# Shaping a nanobody against a DUF3224 domain-containing protein

The surface this nanobody covers is formed by β-strands and adjoining loops of a DUF3224 domain-containing protein from Verrucomicrobiae. It mixes hydrophobic side chains and glycines with charges of both signs.

Target sequence: MAIQLTSPDGFGLLEITKVQHEGEFTLVNMQGIVERYGFVKLTHEYEHVSEEMHGGTISGIGEAVLDHGDVVSSPLMGTFSRKGSKMKGFYTDFVTYGDMKFVTTEVDLITKKAELSFWSLQ

Starting nanobody: EVQLVESGGGQVETGGSLRLSCQASGSLTRKFIIAWFRQRPGKEREFVATINYREGSTTYGSSVKGRFTISRDNAKSTVYLQMNSLKPEDTAVYYCYAIYPRFDSWGQGTQVTVSS

The predicted pose of the binder on its target:
């Protein structure tokens, strides 16, 4: 039985700025506008744990680009699945001021776009 | 899709003020986010300001905070960027940018030139 998610509490649209492959790891840097947080830089580190390349774990960090000295950061961790050039990420993050969110992403390595949706957990 | 039309650019002396407008047309919803970006000569496009449609909260790039104010008039489908205390470093093409689920749109840009 699959869990059905309600409408997201917010969304974002980011552009991939760098993709780097190192063995089983793929690093993806992205930036764009995320609702509530403004301009965000986001790094995903994908570790493929499937010999068939169907998915694995994701870790990373998001940072909002605010005034100097007012950086909001959000470490993140979860899992991803991959179908072709598209990686669907499913993770939680913890924002510096205590917000916690469930986040889904769809990162497309061909179009260089990433769609983000989030739900507030606290 | 939304279409964005910027206006209000021009030349101004250091210390002066300008107000940019971004009028959105097409199928508008209250759920999209409007931002301003700028591209200074020889530089990559950089974030200036954004306004959240839900609460009207705003965020600003560090180089403009305290001098620039973004605001929104939903009745006119228009977002404004009030630019005060302008510096030569603010010389750039200013772009309006909108995002909503699955879509984004850029305006054509408006030139701002700040003379010494």
């Amino acid at each position: 039985m699959a869990i059905q998610l309600t409408s997201p509490d917010g969304f974002g649209l980011l552009e991939i700025t760098k993709v780097q492959h190192e063995g089983e790891f793929t690093l993806v840097n992205m930036q764009g506008i995320v609702e509530r947080y403004g301009f965000v830089k986001l790094t995903h580190e994908y570790e493929h744990v499937s010999e068939e390349m169907h998915g694995g774990t994701i870790s990373g960090i998001g940072e909002a680009v605010l005034d100097h000295g007012d950086v909001v950061s959000s470490p993140l961790m979860g899992t991803f699945s991959r179908k072709g050039s598209k990686m669907k990420g499913f993770y939680t993050d913890f924002v510096t001021y205590g917000d916690m969110k469930f986040v889904t992403t769809e990162v497309d390595l061909i179009t260089k776009k990433a769609e983000l949706s989030f739900w507030s957990l606290q | 899709e939304v279409q964005l039309v910027e206006s209000g650019g021009g030349q101004v002396e250091t210390g002066g003020s300008l107000r940019l407008s971004c009028q959105a047309s097409g199928s508008l919803t209250r759920k999209f986010i409007i931002a301003w970006f700028r591209q200074r000569p020889g530089k990559e496009r950089e974030f200036v300001a954004t306004i959240n449609y839900r609460e009207g909260s705003t965020t600003y790039g560090s180089s403009v905070k305290g001098r620039f104010t973004i605001s929104r008039d939903n009745a006119k489908s228009t977002v404004y960027l009030q630019m005060n205390s302008l510096k030569p470093e603010d010389t750039a093409v200013y772009y309006c940018y909108a995002i909503y689920p699955r879509f984004d749109s850029w305006g054509q840009g408006t030139q701002v030139t700040v003379s010494s």

All structures and binding outcomes here are computed predictions, not laboratory measurements. Residues are numbered sequentially along each chain, without an antibody numbering scheme. Every replacement is in the binder and is made on the best design so far, initially the starting nanobody, which has no reliably predicted position on the target.

## Design 1: Y97I

Y97I is predicted to impair binding. It exchanges an aromatic ring in CDR3 for a smaller, branched side chain. Neither version docks convincingly, so contacts cannot explain the loss, and Tyr97 stays.

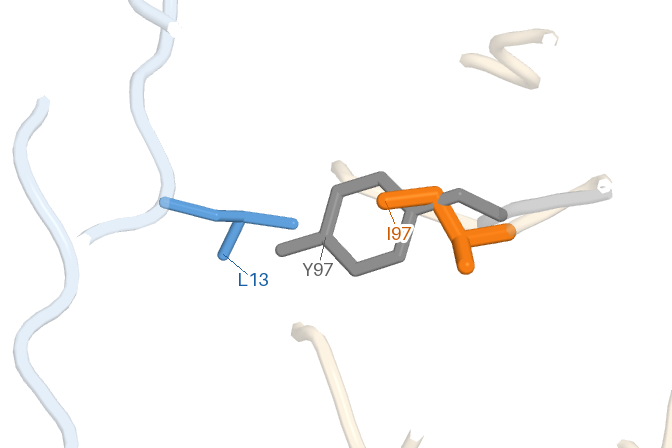
Y97I near target Leu13, with the old binder laid onto the new pose; in close-ups the old side chain is gray, the new one orange and target residues blue. These views use one predicted model apiece and draw its polar contacts as dashes; a bond that most other predictions lack is treated as absent in the text.

## Design 2: I33S, G56P, D104G

Together, I33S, G56P and D104G are predicted to impair binding. They remove hydrophobic bulk from CDR1, stiffen CDR2 and take a charge from CDR3. Docking remains uncertain, and all three are dropped.

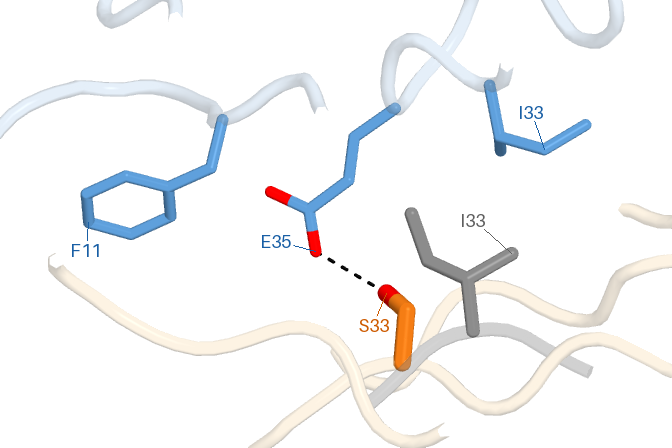
I33S with target Phe11, Ile33 and Glu35.

## Design 3: P101Q, F103Y, D104K

Predicted binding worsens with P101Q, F103Y and D104K. This CDR3 set frees the backbone, adds a hydroxyl and reverses a charge. Without a dependable pose the cause is unclear, and the starting sequence is retained.

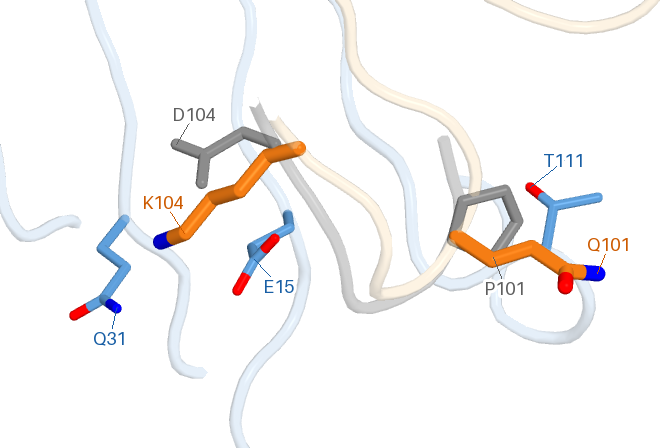
D104K and P101Q with target Glu15, Gln31 and Thr111, the old binder laid onto the new pose.

## Design 4: D104I

D104I alone is predicted to impair binding, and is discarded. There are still no trustworthy contacts, but the result suggests that this CDR3 position prefers a carboxylate to a hydrocarbon.

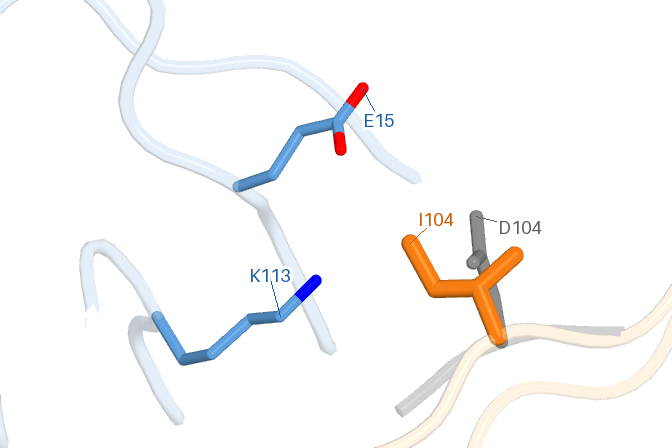
D104I with target Glu15 and Lys113, the old binder laid onto the new pose.

## Design 5: I99L

I99L leaves predicted binding about the same. This CDR3 replacement preserves size and hydrophobicity while moving a branch point. The binder's placement stays unresolved, and Ile99 is kept.

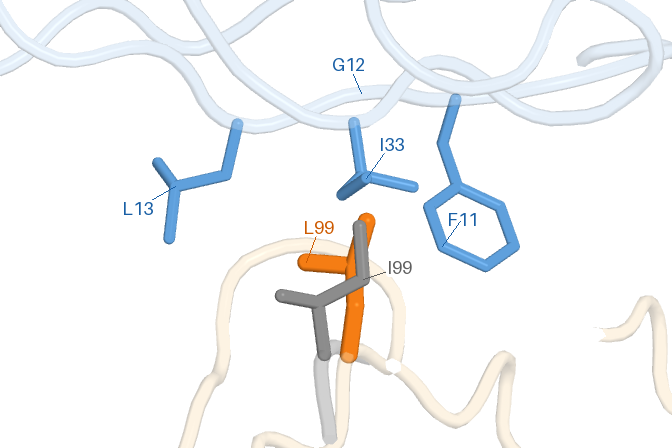
I99L with target Phe11, Gly12, Leu13 and Ile33.

## Design 6: Y100W

The replacement Y100W is predicted to impair binding. A larger ring in CDR3 yields no credible complex and no structural explanation, so Tyr100 remains.

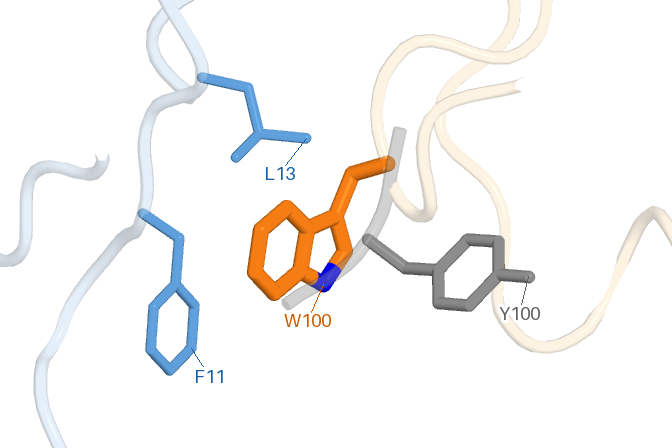
Y100W with target Phe11 and Leu13.

## Design 7: P101R

P101R is predicted to improve binding greatly. The nanobody now takes a defined position, with Arg101 of CDR3 forming a salt bridge to target Glu115. The charge pair may help orient it, and removing proline may also let the loop adopt a more suitable shape. This becomes the best design so far.

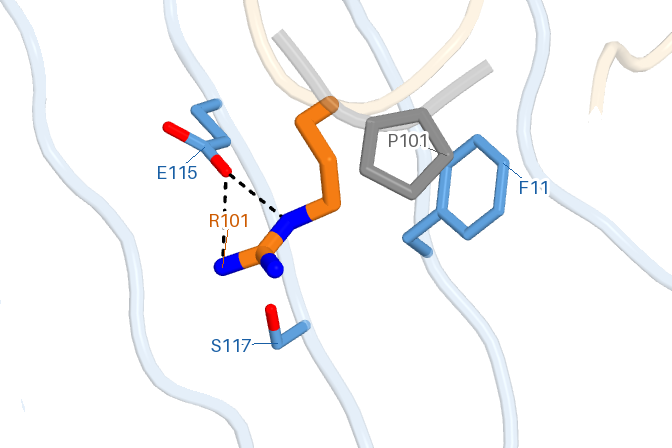
P101R with target Phe11, Glu115 and Ser117.

## Design 8: N52D, S57F, T59H

Combining N52D, S57F and T59H in CDR2 is predicted to improve binding. Asp52 lies against target Glu35, as asparagine did, and adds a hydrogen bond to the backbone of target Arg36. Phe57 rests on that arginine, whereas serine had no persistent partner. Thr59 leaned on target Gly38; His59 extends the contact to target Tyr37 and Leu66 and also hydrogen-bonds to the Arg36 backbone.

Binder Arg101 loses its salt bridge to target Glu115, so that pair is evidently dispensable here. The broader CDR2 contact probably explains the gain, although no single replacement can be credited. All three are carried forward.

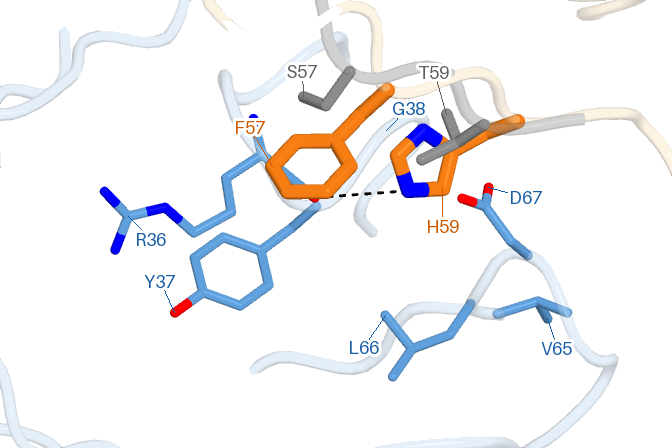
T59H and S57F with target Arg36, Tyr37, Gly38 and Leu66.

## Design 9: I33A

I33A is predicted to impair binding severely. In CDR1, the binder's Ile33 sits against target Phe11, Ile33 and Glu35, while alanine maintains none of these contacts. Binder Tyr97 gains contact with target Ile33 but does not compensate. The isoleucine probably fills a hydrophobic space that a methyl group cannot, and it stays.

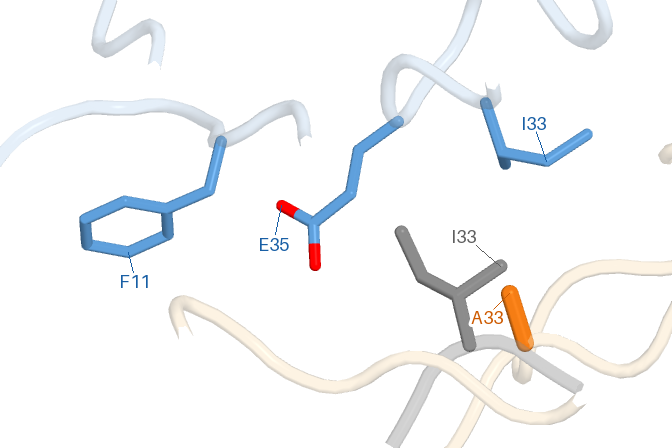
I33A with target Phe11, Ile33 and Glu35.

## Design 10: I99W, Y100L, D104Y

With I99W, Y100L and D104Y, predicted binding falls sharply. Beforehand, binder Ile99 nestles among target Phe11, Leu13 and Ile33, Tyr100 meets Phe11, and Asp104 lies on Leu13 while forming a salt bridge to target Lys113. Afterwards, no reliable pose remains. Crowding by tryptophan and loss of the charge pair are both plausible causes, and the set is rejected.

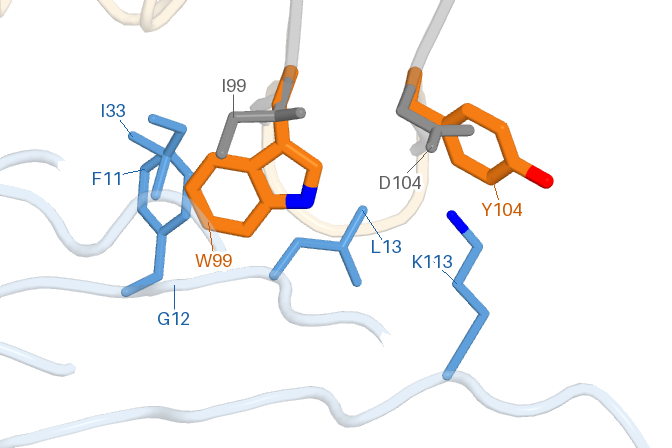
I99W and D104Y with target Phe11, Leu13, Ile33 and Lys113, the variant laid onto the earlier design's pose.

## Design 11: F57V, Y100R, D104E

F57V, Y100R and D104E together make little difference to predicted binding. Val57 only grazes target Arg36, and Arg100 gives up the tyrosine's contact with target Phe11. Glu104 preserves the interactions with target Leu13 and Lys113, while binder Tyr53 settles against target Glu35. Either the two lost rings matter little or gains offset their loss. The best design so far is unchanged.

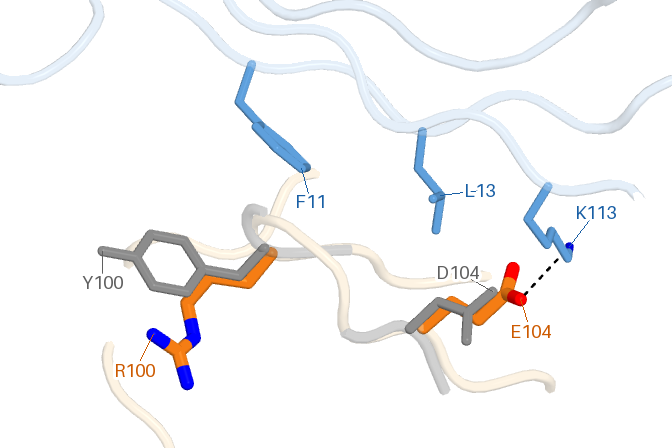
D104E and Y100R with target Phe11, Leu13 and Lys113.

## Design 12: R54Y

Predicted binding holds roughly level with R54Y. Arg54 in CDR2 hydrogen-bonds to the backbone of target Asp9, whereas tyrosine merely brushes target Glu35. Binder His59 gains contact with target Arg36. The hydrogen bond appears expendable, but the replacement offers no advantage and is not kept.

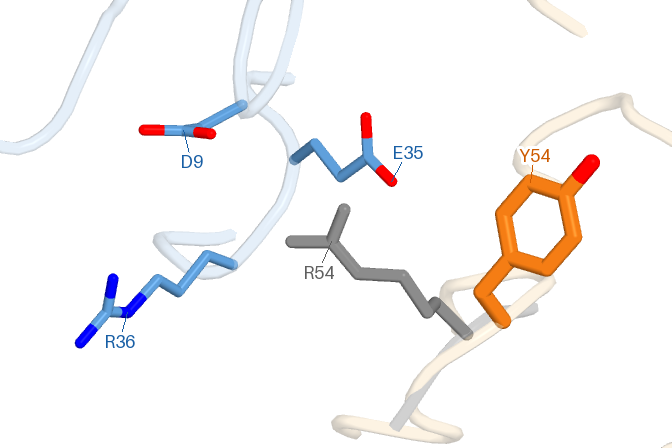
R54Y with target Asp9, Glu35 and Arg36.

## Design 13: T50Q, T58S, D104P

T50Q, T58S and D104P are predicted to impair binding greatly. The two CDR2 threonines make only light contacts, Thr50 with target Ile33 and Gly38, and Thr58 with target Asp67. Proline at 104 cannot pair with target Lys113 and constrains the backbone. Any of these changes could contribute to the loss of a defined pose, and none is adopted.

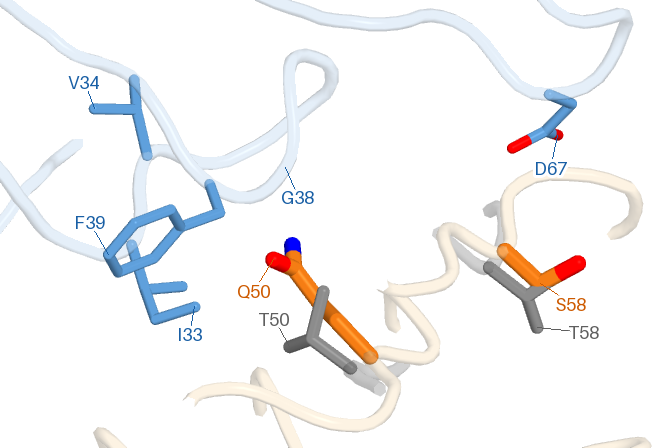
T50Q and T58S with target Ile33, Gly38, Phe39 and Asp67.

## Design 14: K31I, R102Y

A large predicted loss of binding follows K31I and R102Y. Lys31 in CDR1 only skims target Phe11, but Arg102 in CDR3 lies against target Glu115 and forms a salt bridge with it. The variant no longer docks reliably and is dropped. Losing the charge pair is a likely cause, though it is not tested alone.

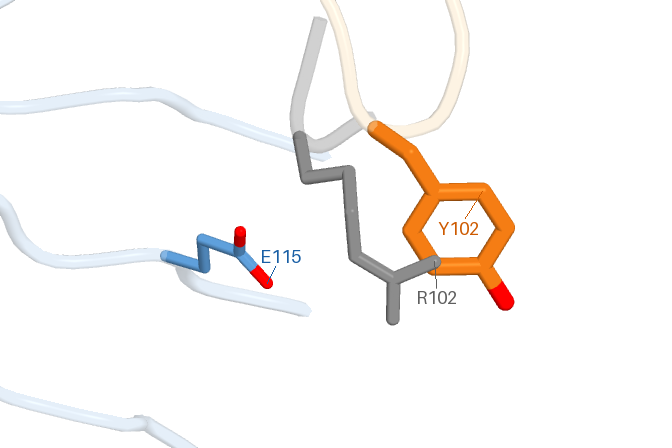
R102Y with target Glu115.

## Design 15: A35F, F103L

The pair A35F and F103L is predicted to impair binding strongly. Binder Ala35, at the end of CDR1, already fits against target Ile33, so a phenyl ring may have no room. Phe103 in CDR3 has only marginal contact with target Leu13 but could support its own loop. The pose becomes uncertain, and both original residues stay.

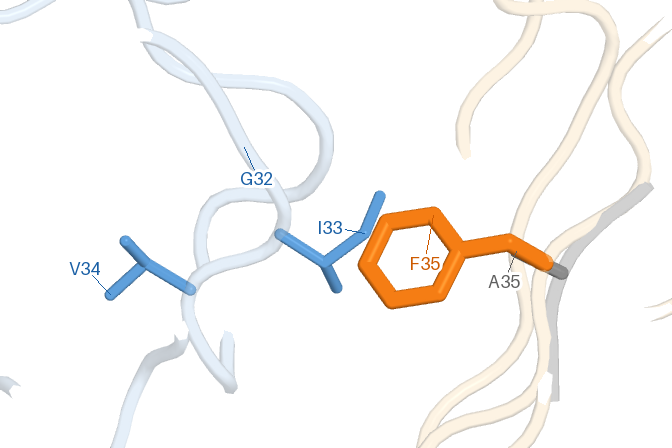
A35F with target Gly32, Ile33 and Val34, the variant laid onto the earlier design's pose.

## Design 16: Y53K, Y97E, Y100F

Y53K, Y97E and Y100F are predicted to impair binding. Lys53 in CDR2 turns a faint contact with target Glu35 into a salt bridge. Glu97 trades the tyrosine's slight contacts with target Leu13 and Lys113 for one with target Ile33, and Phe100 fails to hold target Phe11. Binder Asp104 also loses its bridge to Lys113. A carboxylate beside the hydrophobic patch may be costly; whatever the cause, the new charge pair is not enough, and the set is discarded.

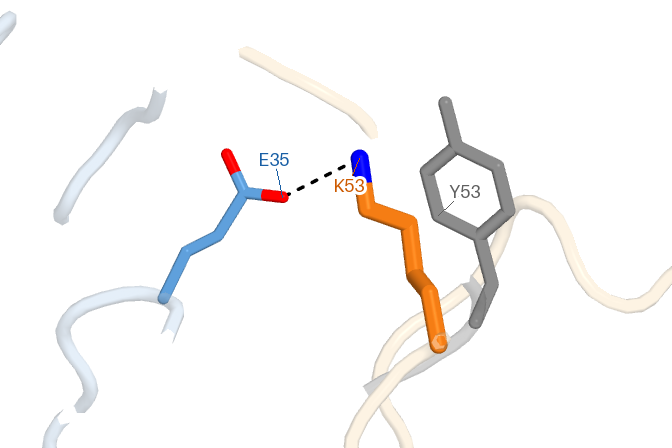
Y53K with target Glu35.

## Design 17: T50I, R101P, D104N

Predicted binding drops steeply with T50I, R101P and D104N, and the binder loses its clear placement. Isoleucine enlarges a lightly contacting CDR2 residue, proline replaces an arginine now resting on target Phe11, and asparagine removes the charge that pairs with target Lys113. The result agrees with the earlier preference for Arg101 without isolating it. None is retained.

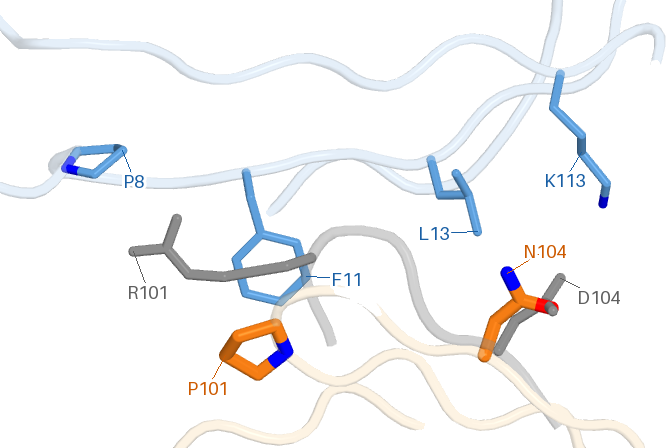
R101P and D104N with target Pro8, Phe11, Leu13 and Lys113, the variant laid onto the earlier design's pose.

## Design 18: I33A, H59T

I33A with H59T is predicted to impair binding greatly. Binder Ala33 loses target Phe11 and scarcely reaches target Ile33 and Glu35. Thr59 lacks histidine's hydrogen bond to target Arg36 and makes only glancing contacts around target Gly38 and Leu66. The bridge from binder Asp104 to target Lys113 also disappears.

Binder Thr50, Phe57 and Tyr97 gain contacts with target Gly38, Tyr37 and Ile33, respectively, without rescuing the design. Because I33A alone causes a large predicted loss, the share due to H59T is unknown. Both are rejected.

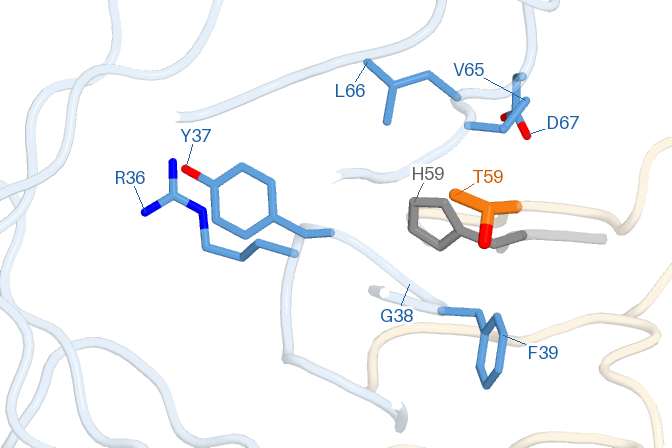
H59T with target Arg36, Tyr37, Gly38 and Leu66.

## Design 19: L28G, D104E

Together, L28G and D104E are predicted to improve binding. Position 28 in CDR1 has no lasting target contact as either residue. Glu104 keeps the contact with target Leu13 and the salt bridge to Lys113, and binder Tyr97 now rests against target Ile33. Glutamate's longer reach or glycine's flexibility may ease the fit, but the contacts do not show which. Both are kept.

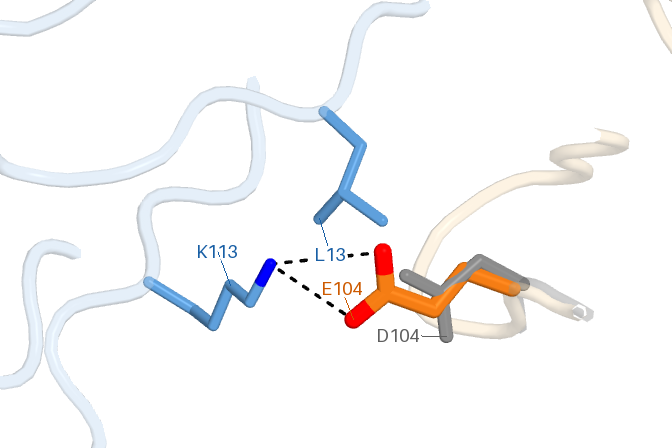
D104E with target Leu13 and Lys113.

## The resulting nanobody

Design 19 is the best overall, carrying L28G, N52D, S57F, T59H, P101R and D104E. It is predicted to bind far better than the starting nanobody, with moderate confidence in the modelled interface.

Final sequence: EVQLVESGGGQVETGGSLRLSCQASGSGTRKFIIAWFRQRPGKEREFVATIDYREGFTHYGSSVKGRFTISRDNAKSTVYLQMNSLKPEDTAVYYCYAIYRRFESWGQGTQVTVSS

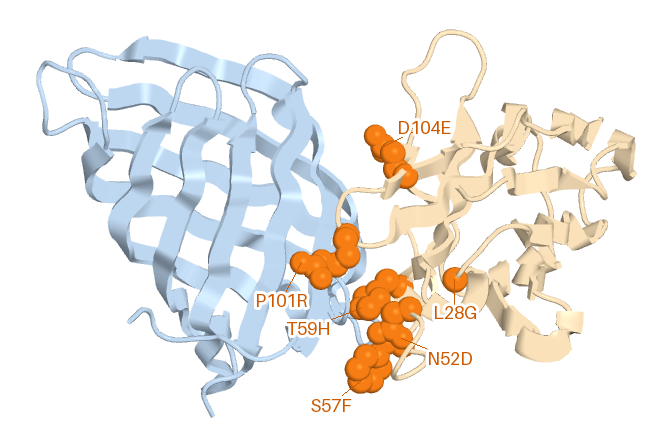
The whole final complex, with the target pale blue, the binder pale orange and side chains that differ from the start as orange spheres.

## What this target wants from a binder

The predictions favor closely fitting hydrophobic cover for target Phe11, Leu13 and Ile33. Binder Ile33 has the clearest support, joined by Ile99, a small Ala35, and Tyr97 and Tyr100. Framework Phe37 and Phe47 extend this cover across target Ile33 and Phe39.

Along target residues 35 to 38, they favor the CDR2 combination of Asp52, Phe57 and His59, which supplies backbone hydrogen bonds and ring contacts, even though Asp52 lies near the like-charged Glu35. Binder Arg54 pairs with that glutamate in the final model, while Thr58 and framework Lys65 hydrogen-bond to target Asp67. Positions 54, 57 and 100 appear to allow some variation.

In CDR3, the predictions favor an acidic residue at 104, facing target Lys113, and arginines at 101 and 102. These arginines finish against target Pro8 and Glu115, respectively, without salt bridges, so their value may extend beyond charge.

The predictions argue against shrinking binder Ile33, having proline at 101 or removing the negative charge at 104. More tentatively, since the evidence comes from combined replacements, they also disfavor bulky rings at 35 or 99 and a carboxylate at 97.